The target is a glutaredoxin domain-containing protein from Phaeomonas parva, possibly a single domain of it: MAEEETKVAAEAAGAAEEQAKGKCILLVSSTPHTQAHEKHTARGRAVLQARKIVYEEVDGANEENRELRNELFAISGKRGLYPQFFIAYGGHYFFAGDWEKIESLNEMVELDEATIASIKSADPDFLTLDELFGTCERAA

The starting binder is a nanobody (VHH) of 113 residues: QVQLQESGGGLVQAGGSLRLSCAASGNIFGLRAMGWYRQAPGKEREFVAAITRRGYALYADSVKGRFTISRDNAKNTVYLQMNSLKPEDTAVYYCASMRTPYWGQGTQVTVSS

Here is the predicted structure of the unmutated complex.
Amino acid sequence: MAEEETKVAAEAAGAAEEQAKGKCILLVSSTPHTQAHEKHTARGRAVLQARKIVYEEVDGANEENRELRNELFAISGKRGLYPQFFIAYGGHYFFAGDWEKIESLNEMVELDEATIASIKSADPDFLTLDELFGTCERAA
Amino acid sequence: QVQLQESGGGLVQAGGSLRLSCAASGNIFGLRAMGWYRQAPGKEREFVAAITRRGYALYADSVKGRFTISRDNAKNTVYLQMNSLKPEDTAVYYCASMRTPYWGQGTQVTVSS
């Protein structure tokens, strides 16, 4: 790990005096529209827990979260789909991915460093799952 | 053991299209992410595209917008649709499993100007 101070989606923006930390936000619904949303949400929790990423859930079905939910949907462009993963950093929300992206990055966790390097050489914007959430607090 | 067999290579004029296929056989139950690499003469093998078991695709910057990777899990086959081909795309294209690297024999793609 070279530096913790890269930009928010992958790394915290390198604030001069305070090491900013991101908070992982999992947008869920307690009244899921489909069984797929329910299954995907459970898997999303399992992925975050297995990587020891501390996260906060925002229940989109809760009336108190209506404004935040709508803001998150606007950021991702994925209205009505659950779950969605965000990073709250510096007063802003950044879309980390939907269930498909996060599960797919989780699938790639066991790739060796040479394979990851080959991908990054060809796609400099690629981030591993751990890098994507690199600013977020980790559980013990 | 897993065997990967590429097909679909050939000679095509610049601006043309080709579709590569990679059929997997053998003990395929552990296959997850699959990908395409390419190697031009005198160059190192480079990443082109990958697709996860669930269909999430990644691309090298040099091919984004022109190439599309896809897979049919029922047929254990991965495809690379290559559009708007350029002479720089000339290479041997290799199919690979990404997690436990098995490699195909390669298929030649030649793009004439």

The site is a largely helical stretch of the target from Trp99 to Phe126, where acidic residues lie among hydrophobic ones. The binder's CDR1 and CDR2 loops meet at target Glu107, CDR3 reaches target Glu110 and Ile119, and the framework lies against target Ser118 to Asp123. Numbering is sequential along each chain and follows no antibody scheme. All structures and binding effects are computed rather than measured, and may be mistaken. Each round modifies the running best, initially the starting design.

In round 1, the p.Arg32Gln/p.Tyr56Pro change is predicted to hurt binding severely. Beforehand, binder Arg32 in CDR1 rests against target Glu107, and Tyr56 in CDR2 against target Lys101 and Ser104. The variant cannot be placed reliably, so its contacts are unknown. Proline removes an aromatic surface and restricts the backbone, which may disturb CDR2, although either substitution could be responsible.

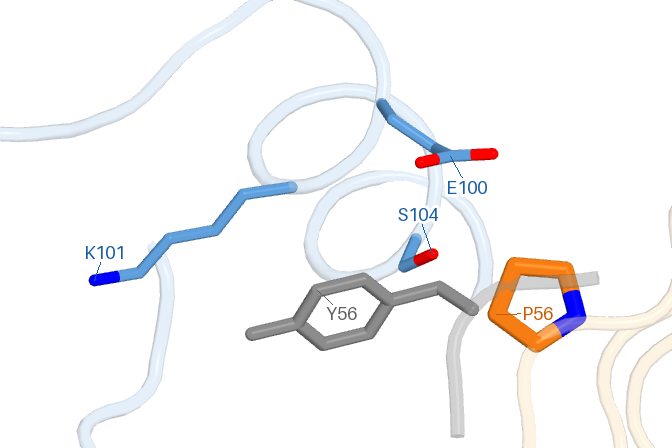
The p.Tyr56Pro substitution, with the old side chain in gray, the new in orange, and target Glu100, Lys101 and Ser104 in blue. The close-ups each come from a single predicted structure, whose polar contacts are dashed; only those that persist from model to model count as bonds in the text.

In round 2 of our computational screen, p.Leu58Phe/p.Met98His is predicted to weaken binding greatly. Both original residues make hydrophobic contacts, Leu58 in CDR2 with target Met108 and Phe126, and Met98 in CDR3 with target Ile119. No dependable complex emerges. Phenylalanine may crowd the first patch, or the more polar histidine may suit the second poorly.

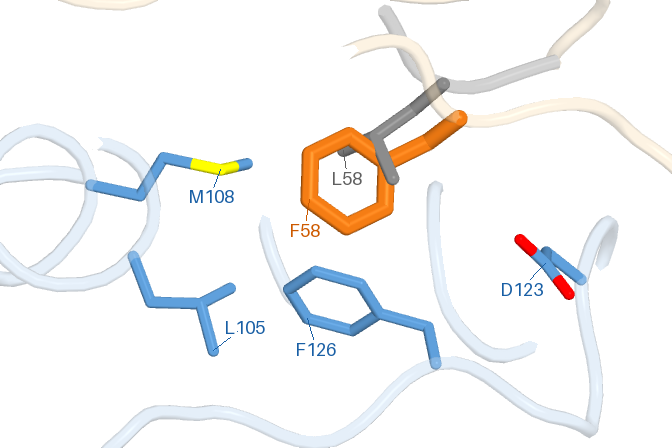
The p.Leu58Phe substitution beside target Leu105, Met108, Asp123 and Phe126.

On the prediction for round 3, p.Thr52Val/p.Tyr56Arg would make binding much weaker. Binder Thr52 in CDR2 hydrogen-bonds to target Ser104, and valine keeps its shape but lacks its hydroxyl. Arginine at binder position 56 could also bring positive charge near target Lys101. Both explanations are inferences, since the variant's placement is uncertain.

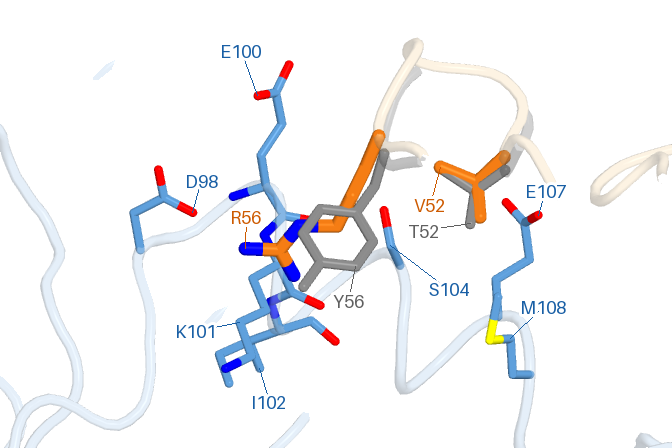
The p.Thr52Val/p.Tyr56Arg variant laid onto the earlier pose, near target Lys101, Ser104 and Glu107.

In round 4, the p.Arg32Leu/p.Tyr59Lys change is expected to hurt binding badly. Leucine removes a positive charge beside target Glu107, while lysine replaces a CDR2 tyrosine that only grazes target Asp123. The model settles on no clear arrangement, and these modest original contacts do not readily explain so large a loss.

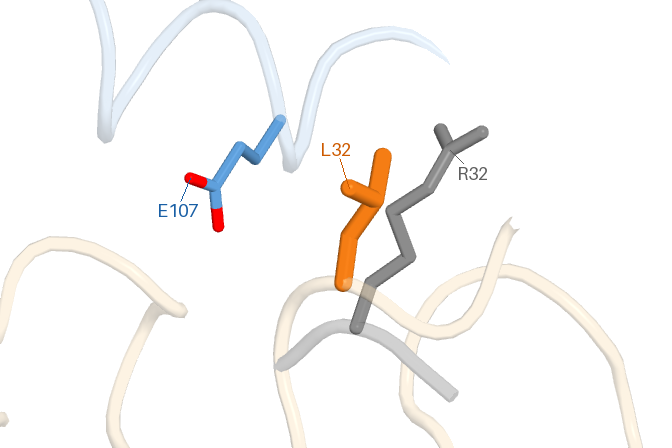
The p.Arg32Leu substitution beside target Glu107.

In round 5, p.Ala33Lys/p.Thr52His is predicted to weaken binding sharply. Binder Ala33 in CDR1 hydrogen-bonds through its backbone to target Glu107, which binder Thr52 also touches. Both replacements are larger and polar, and may be hard to accommodate against the helix, but there is no trustworthy structure to confirm this.

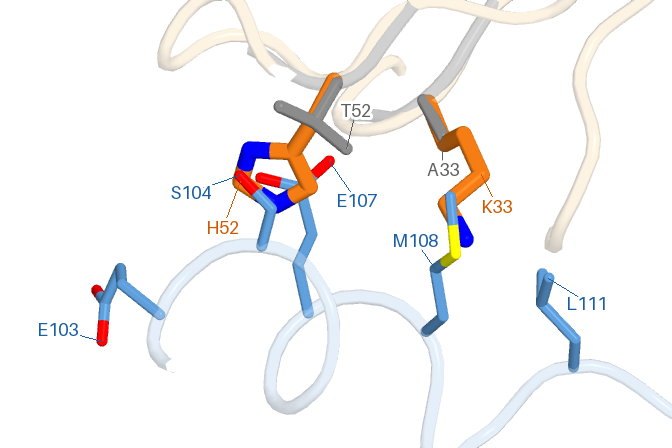
The p.Ala33Lys/p.Thr52His variant superimposed on the earlier pose, with target Ser104, Glu107, Met108 and Leu111.

As modelled in round 6, p.Ala33His/p.Arg99Tyr would make binding far weaker. Binder Arg99 in CDR3 forms a salt bridge with target Glu110 that tyrosine cannot reproduce, and histidine puts a polar ring in place of a methyl group. The new contacts are unresolved, and the two effects cannot be separated.

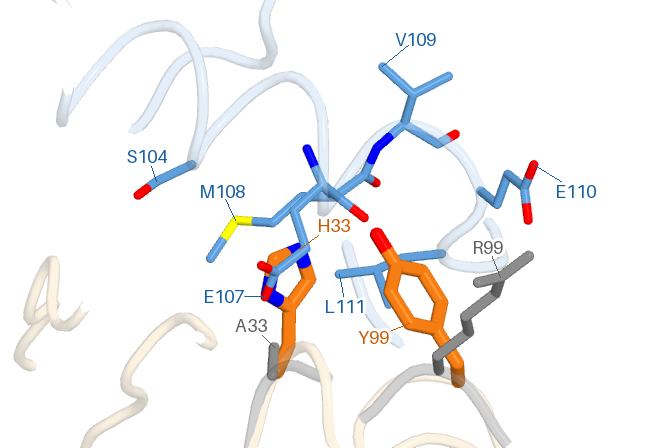
The p.Ala33His/p.Arg99Tyr variant laid onto the earlier pose, with target Glu107, Met108, Glu110 and Leu111.

In round 7, the p.Arg53Trp/p.Tyr56Pro change greatly hurts predicted binding. Binder Arg53 in CDR2 makes a backbone hydrogen bond to target Glu107. Tryptophan could in principle keep that bond, but its bulk or the nearby proline may reshape the loop. The variant's position on the target remains uncertain.

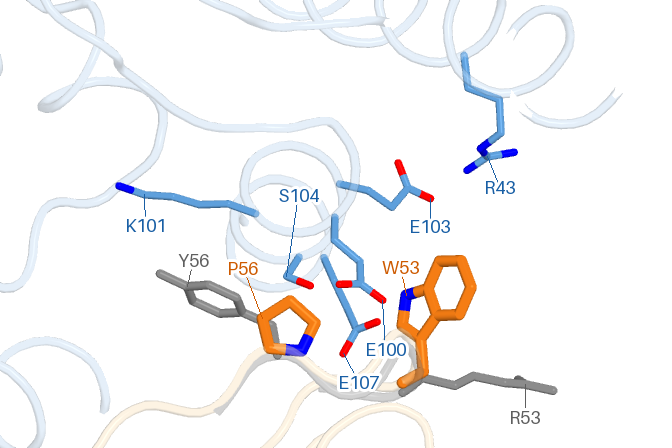
The p.Arg53Trp/p.Tyr56Pro variant overlaid on the earlier pose, near target Lys101, Glu103, Ser104 and Glu107.

In round 8, the screen predicts that p.Leu58Val weakens binding drastically. This substitution stands alone, so the loss can be assigned to binder position 58. No reliable complex is obtained, but the shorter valine probably fails to reach target Met108 and Phe126 as leucine does. Hydrophobic character alone appears insufficient here.

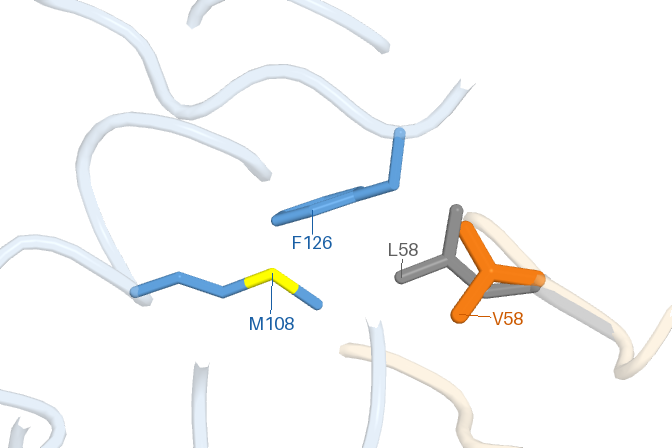
The p.Leu58Val variant laid onto the earlier pose, beside target Met108 and Phe126.

On the prediction for round 9, p.Thr52Leu/p.Tyr56Ser would make binding much weaker. Both original residues touch target Ser104. Leucine offers it no side-chain hydrogen bond, and serine offers little of tyrosine's surface, which may be why the variant finds no convincing fit. The starting design remains the running best.

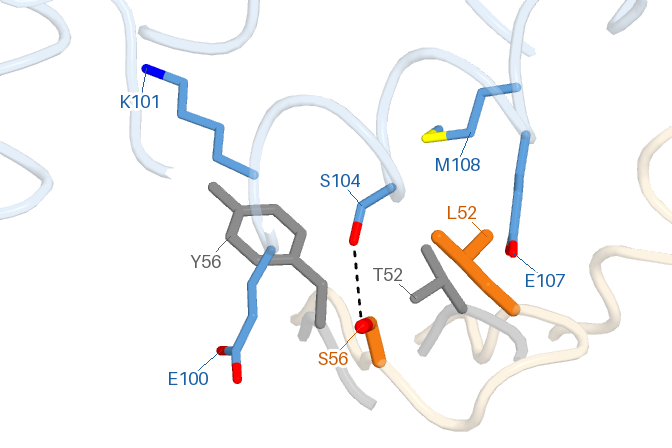
The p.Thr52Leu/p.Tyr56Ser substitutions with target Lys101, Ser104, Glu107 and Met108.

In round 10, the p.Arg54Tyr change is predicted to help binding. Binder Arg54 in CDR2 lies against target Trp99 and Glu103, and tyrosine keeps these contacts while extending to target Glu107. Despite the acidic surroundings, a broad ring seems to serve better here than a flexible, positively charged chain. The substitution is carried forward.

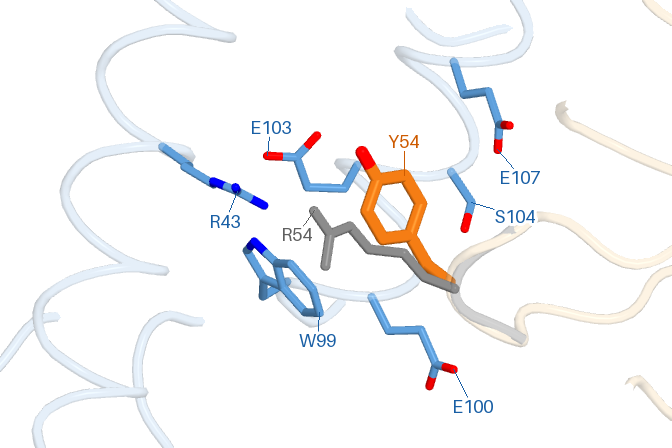
The p.Arg54Tyr substitution among target Trp99, Glu100, Glu103 and Glu107.

In round 11 of the screen, p.Gly55Asn/p.Arg99Leu is predicted to strengthen binding greatly. Binder position 55 in CDR2 has no persistent target contact before or after. Binder position 99 exchanges its salt bridge with target Glu110 for hydrophobic contact with target Leu111. Covering that leucine may be worth more than an ion pair competing with water, although Asn55 could contribute through loop shape. Both substitutions enter the running best.

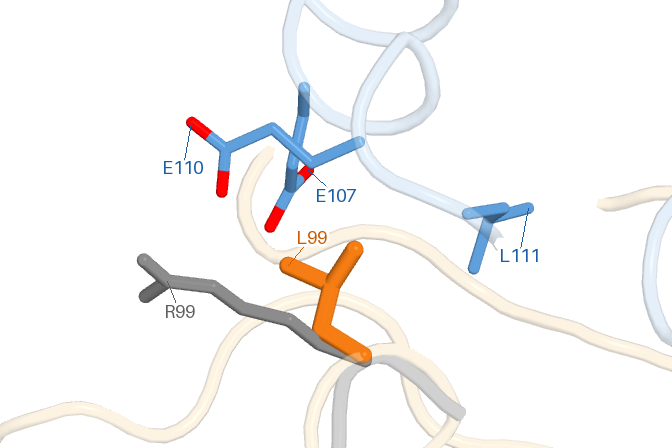
The p.Arg99Leu substitution beside target Glu107, Glu110 and Leu111.

As computed in round 12, p.Ala33Lys/p.Tyr56Ser would make binding far weaker. It alters the residue whose backbone bonds to target Glu107 and removes the ring lying on target Lys101 and Ser104, leaving no well-defined complex. Each substitution has already appeared in an unfavorable pair, but neither is tested alone.

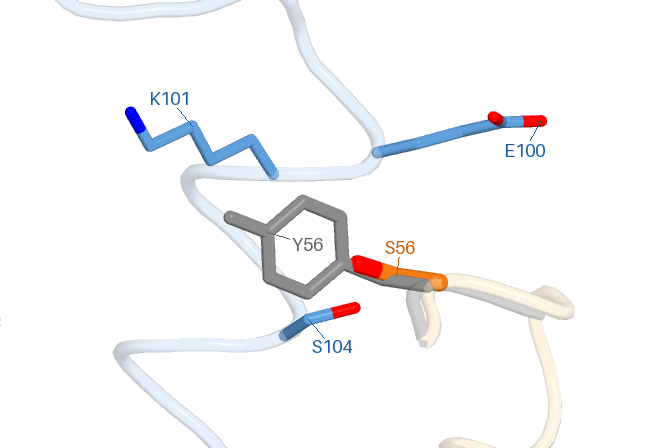
The p.Tyr56Ser substitution, with the variant laid onto the earlier pose, near target Glu100, Lys101 and Ser104.

In round 13, the p.Ala33Ile/p.Met98Leu change is expected to help binding. Where binder Ala33 makes a backbone hydrogen bond to target Glu107, Ile33 instead rests against target Met108, a plausible partner for a nonpolar side chain. Binder position 98 shifts from target Ile119 to Thr115. Elsewhere, binder Arg32 turns its contact with target Glu107 into a salt bridge, binder Thr52 loses contact with target Glu107 and Met108, and binder Asp61 approaches the like-charged target Asp125. The gain belongs to the pair, and both substitutions are retained.

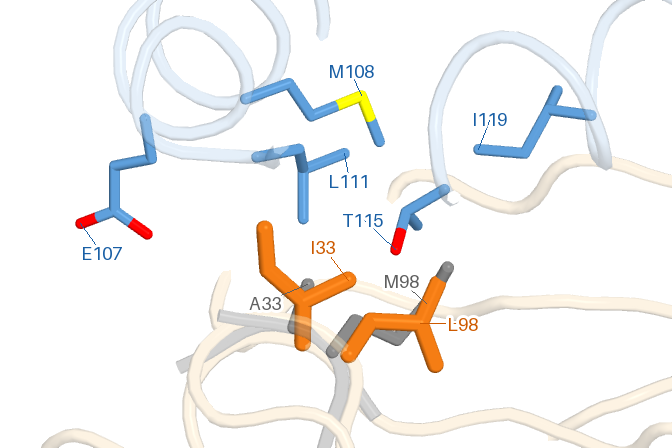
The p.Ala33Ile/p.Met98Leu substitutions with target Glu107, Met108, Thr115 and Ile119.

On the prediction for round 14, p.Tyr54Trp/p.Leu98Ala would make binding weaker. In the running best, binder Tyr54 touches target Trp99, Glu100, Glu103 and Glu107, and hydrogen-bonds to the last. Tryptophan keeps a hydrogen bond there but trades packing against target Glu100 and Glu107 for Ser104. Binder Ala98 only brushes target Leu111 and Thr115, and framework Tyr37 loses its packing against target Ser118. The looser fit apparently outweighs a new salt bridge from binder Arg32 to target Glu110.

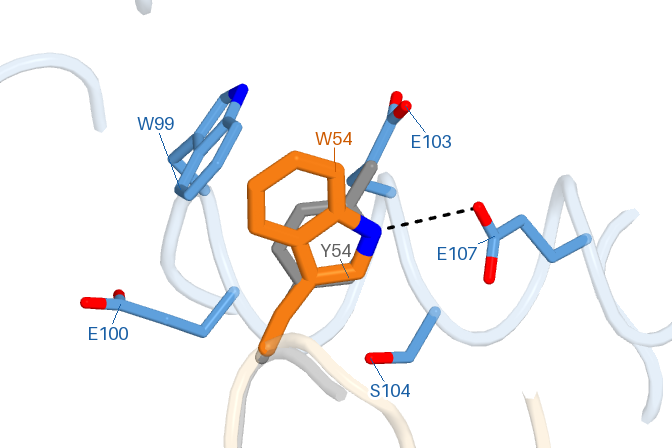
The p.Tyr54Trp substitution among target Trp99, Glu100, Glu103, Ser104 and Glu107.

In round 15, p.Arg53Ser/p.Pro101Asn is predicted to leave binding essentially unchanged. Binder Arg53 by now forms a salt bridge with target Glu107, which serine replaces with backbone and side-chain hydrogen bonds. In CDR3, Asn101 hydrogen-bonds to target Asp112 and Thr115, which proline scarcely reaches. Binder Thr52 regains target Met108, and binder Asp61 is no longer close to target Asp125. These gains may only offset the lost ion pair and the cost of removing polar groups from water. Neither substitution is kept.

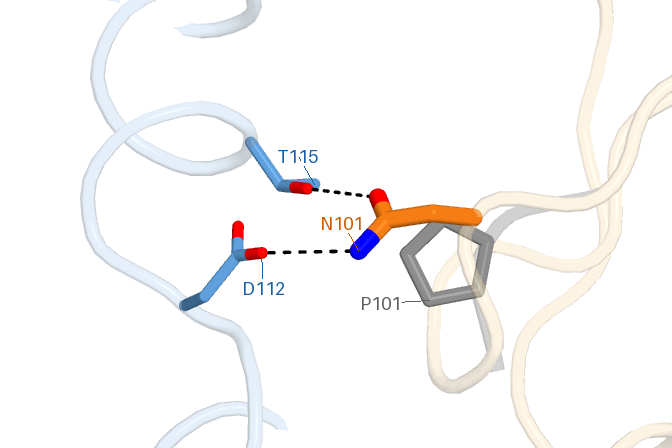
The p.Pro101Asn substitution beside target Asp112 and Thr115.

In round 16, the p.Tyr54Leu/p.Leu98Asn change hurts modelled binding. Binder Leu54 still touches target Glu100 and Glu103 but loses Trp99 and Glu107, including the hydrogen bond. Binder Asn98 gives up target Thr115 and merely skims Leu111, while binder Leu99 moves from target Glu110 and Leu111 to Thr115. Added packing of binder Arg32 against target Glu107 seems not to compensate, and the running best stands.

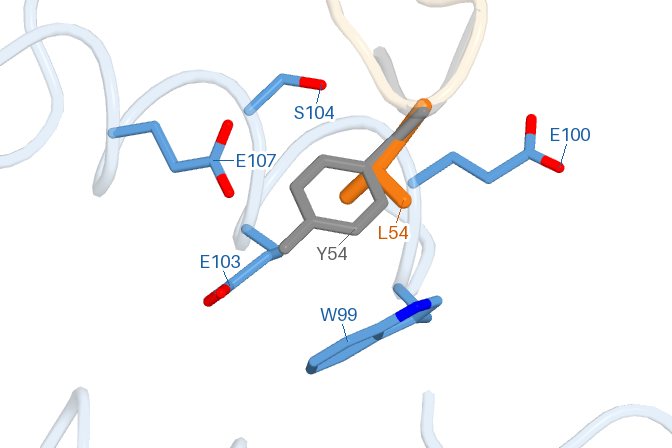
The p.Tyr54Leu substitution among target Trp99, Glu100, Glu103 and Glu107.

The best design overall carries p.Ala33Ile/p.Arg54Tyr/p.Gly55Asn/p.Met98Leu/p.Arg99Leu. Its interface is modelled with confidence, and it is predicted to bind far better than the starting design.

Its sequence is: QVQLQESGGGLVQAGGSLRLSCAASGNIFGLRIMGWYRQAPGKEREFVAAITRYNYALYADSVKGRFTISRDNAKNTVYLQMNSLKPEDTAVYYCASLLTPYWGQGTQVTVSS

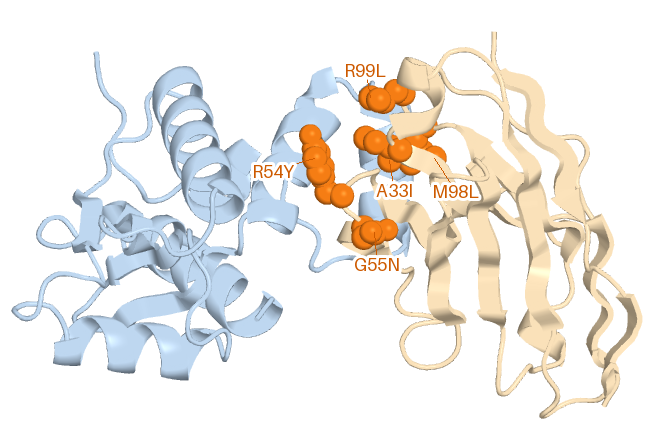
The final complex, with the target in pale blue, the binder in pale orange, and side chains that differ from the start as orange spheres.

For this target, the predictions favor a binder that covers the hydrophobic residues while giving polar partners to Ser104 and Glu107. In CDR2, they favor tyrosine at position 54 against target Trp99 and its neighboring glutamates, and leucine at 58 against target Met108 and Phe126. Only these preferences rest on single substitutions. Paired substitutions support sizeable aliphatic side chains at binder positions 33, 98 and 99, facing target Met108, Thr115 and Leu111 respectively, and support keeping the hydroxyl of Thr52 and the ring of Tyr56 at target Ser104. Binder Arg32 and Arg53 supply positive charge to target Glu107. The framework, never varied, contributes Tyr37 at target Ser118, Phe47 at target Ile119 and Ala122, the Asp61 backbone at target Ala122, and Lys64 at target Asp123.

The predictions disfavor shortening binder Leu58 and, with the caution due to paired changes, replacing Thr52 or Tyr56, placing lysine or histidine at 33, or putting a small or polar residue at 98. Nor do they favor positive charge everywhere on this acidic site, since the best design gives up arginine at both 54 and 99 for side chains that lie against the target's surface.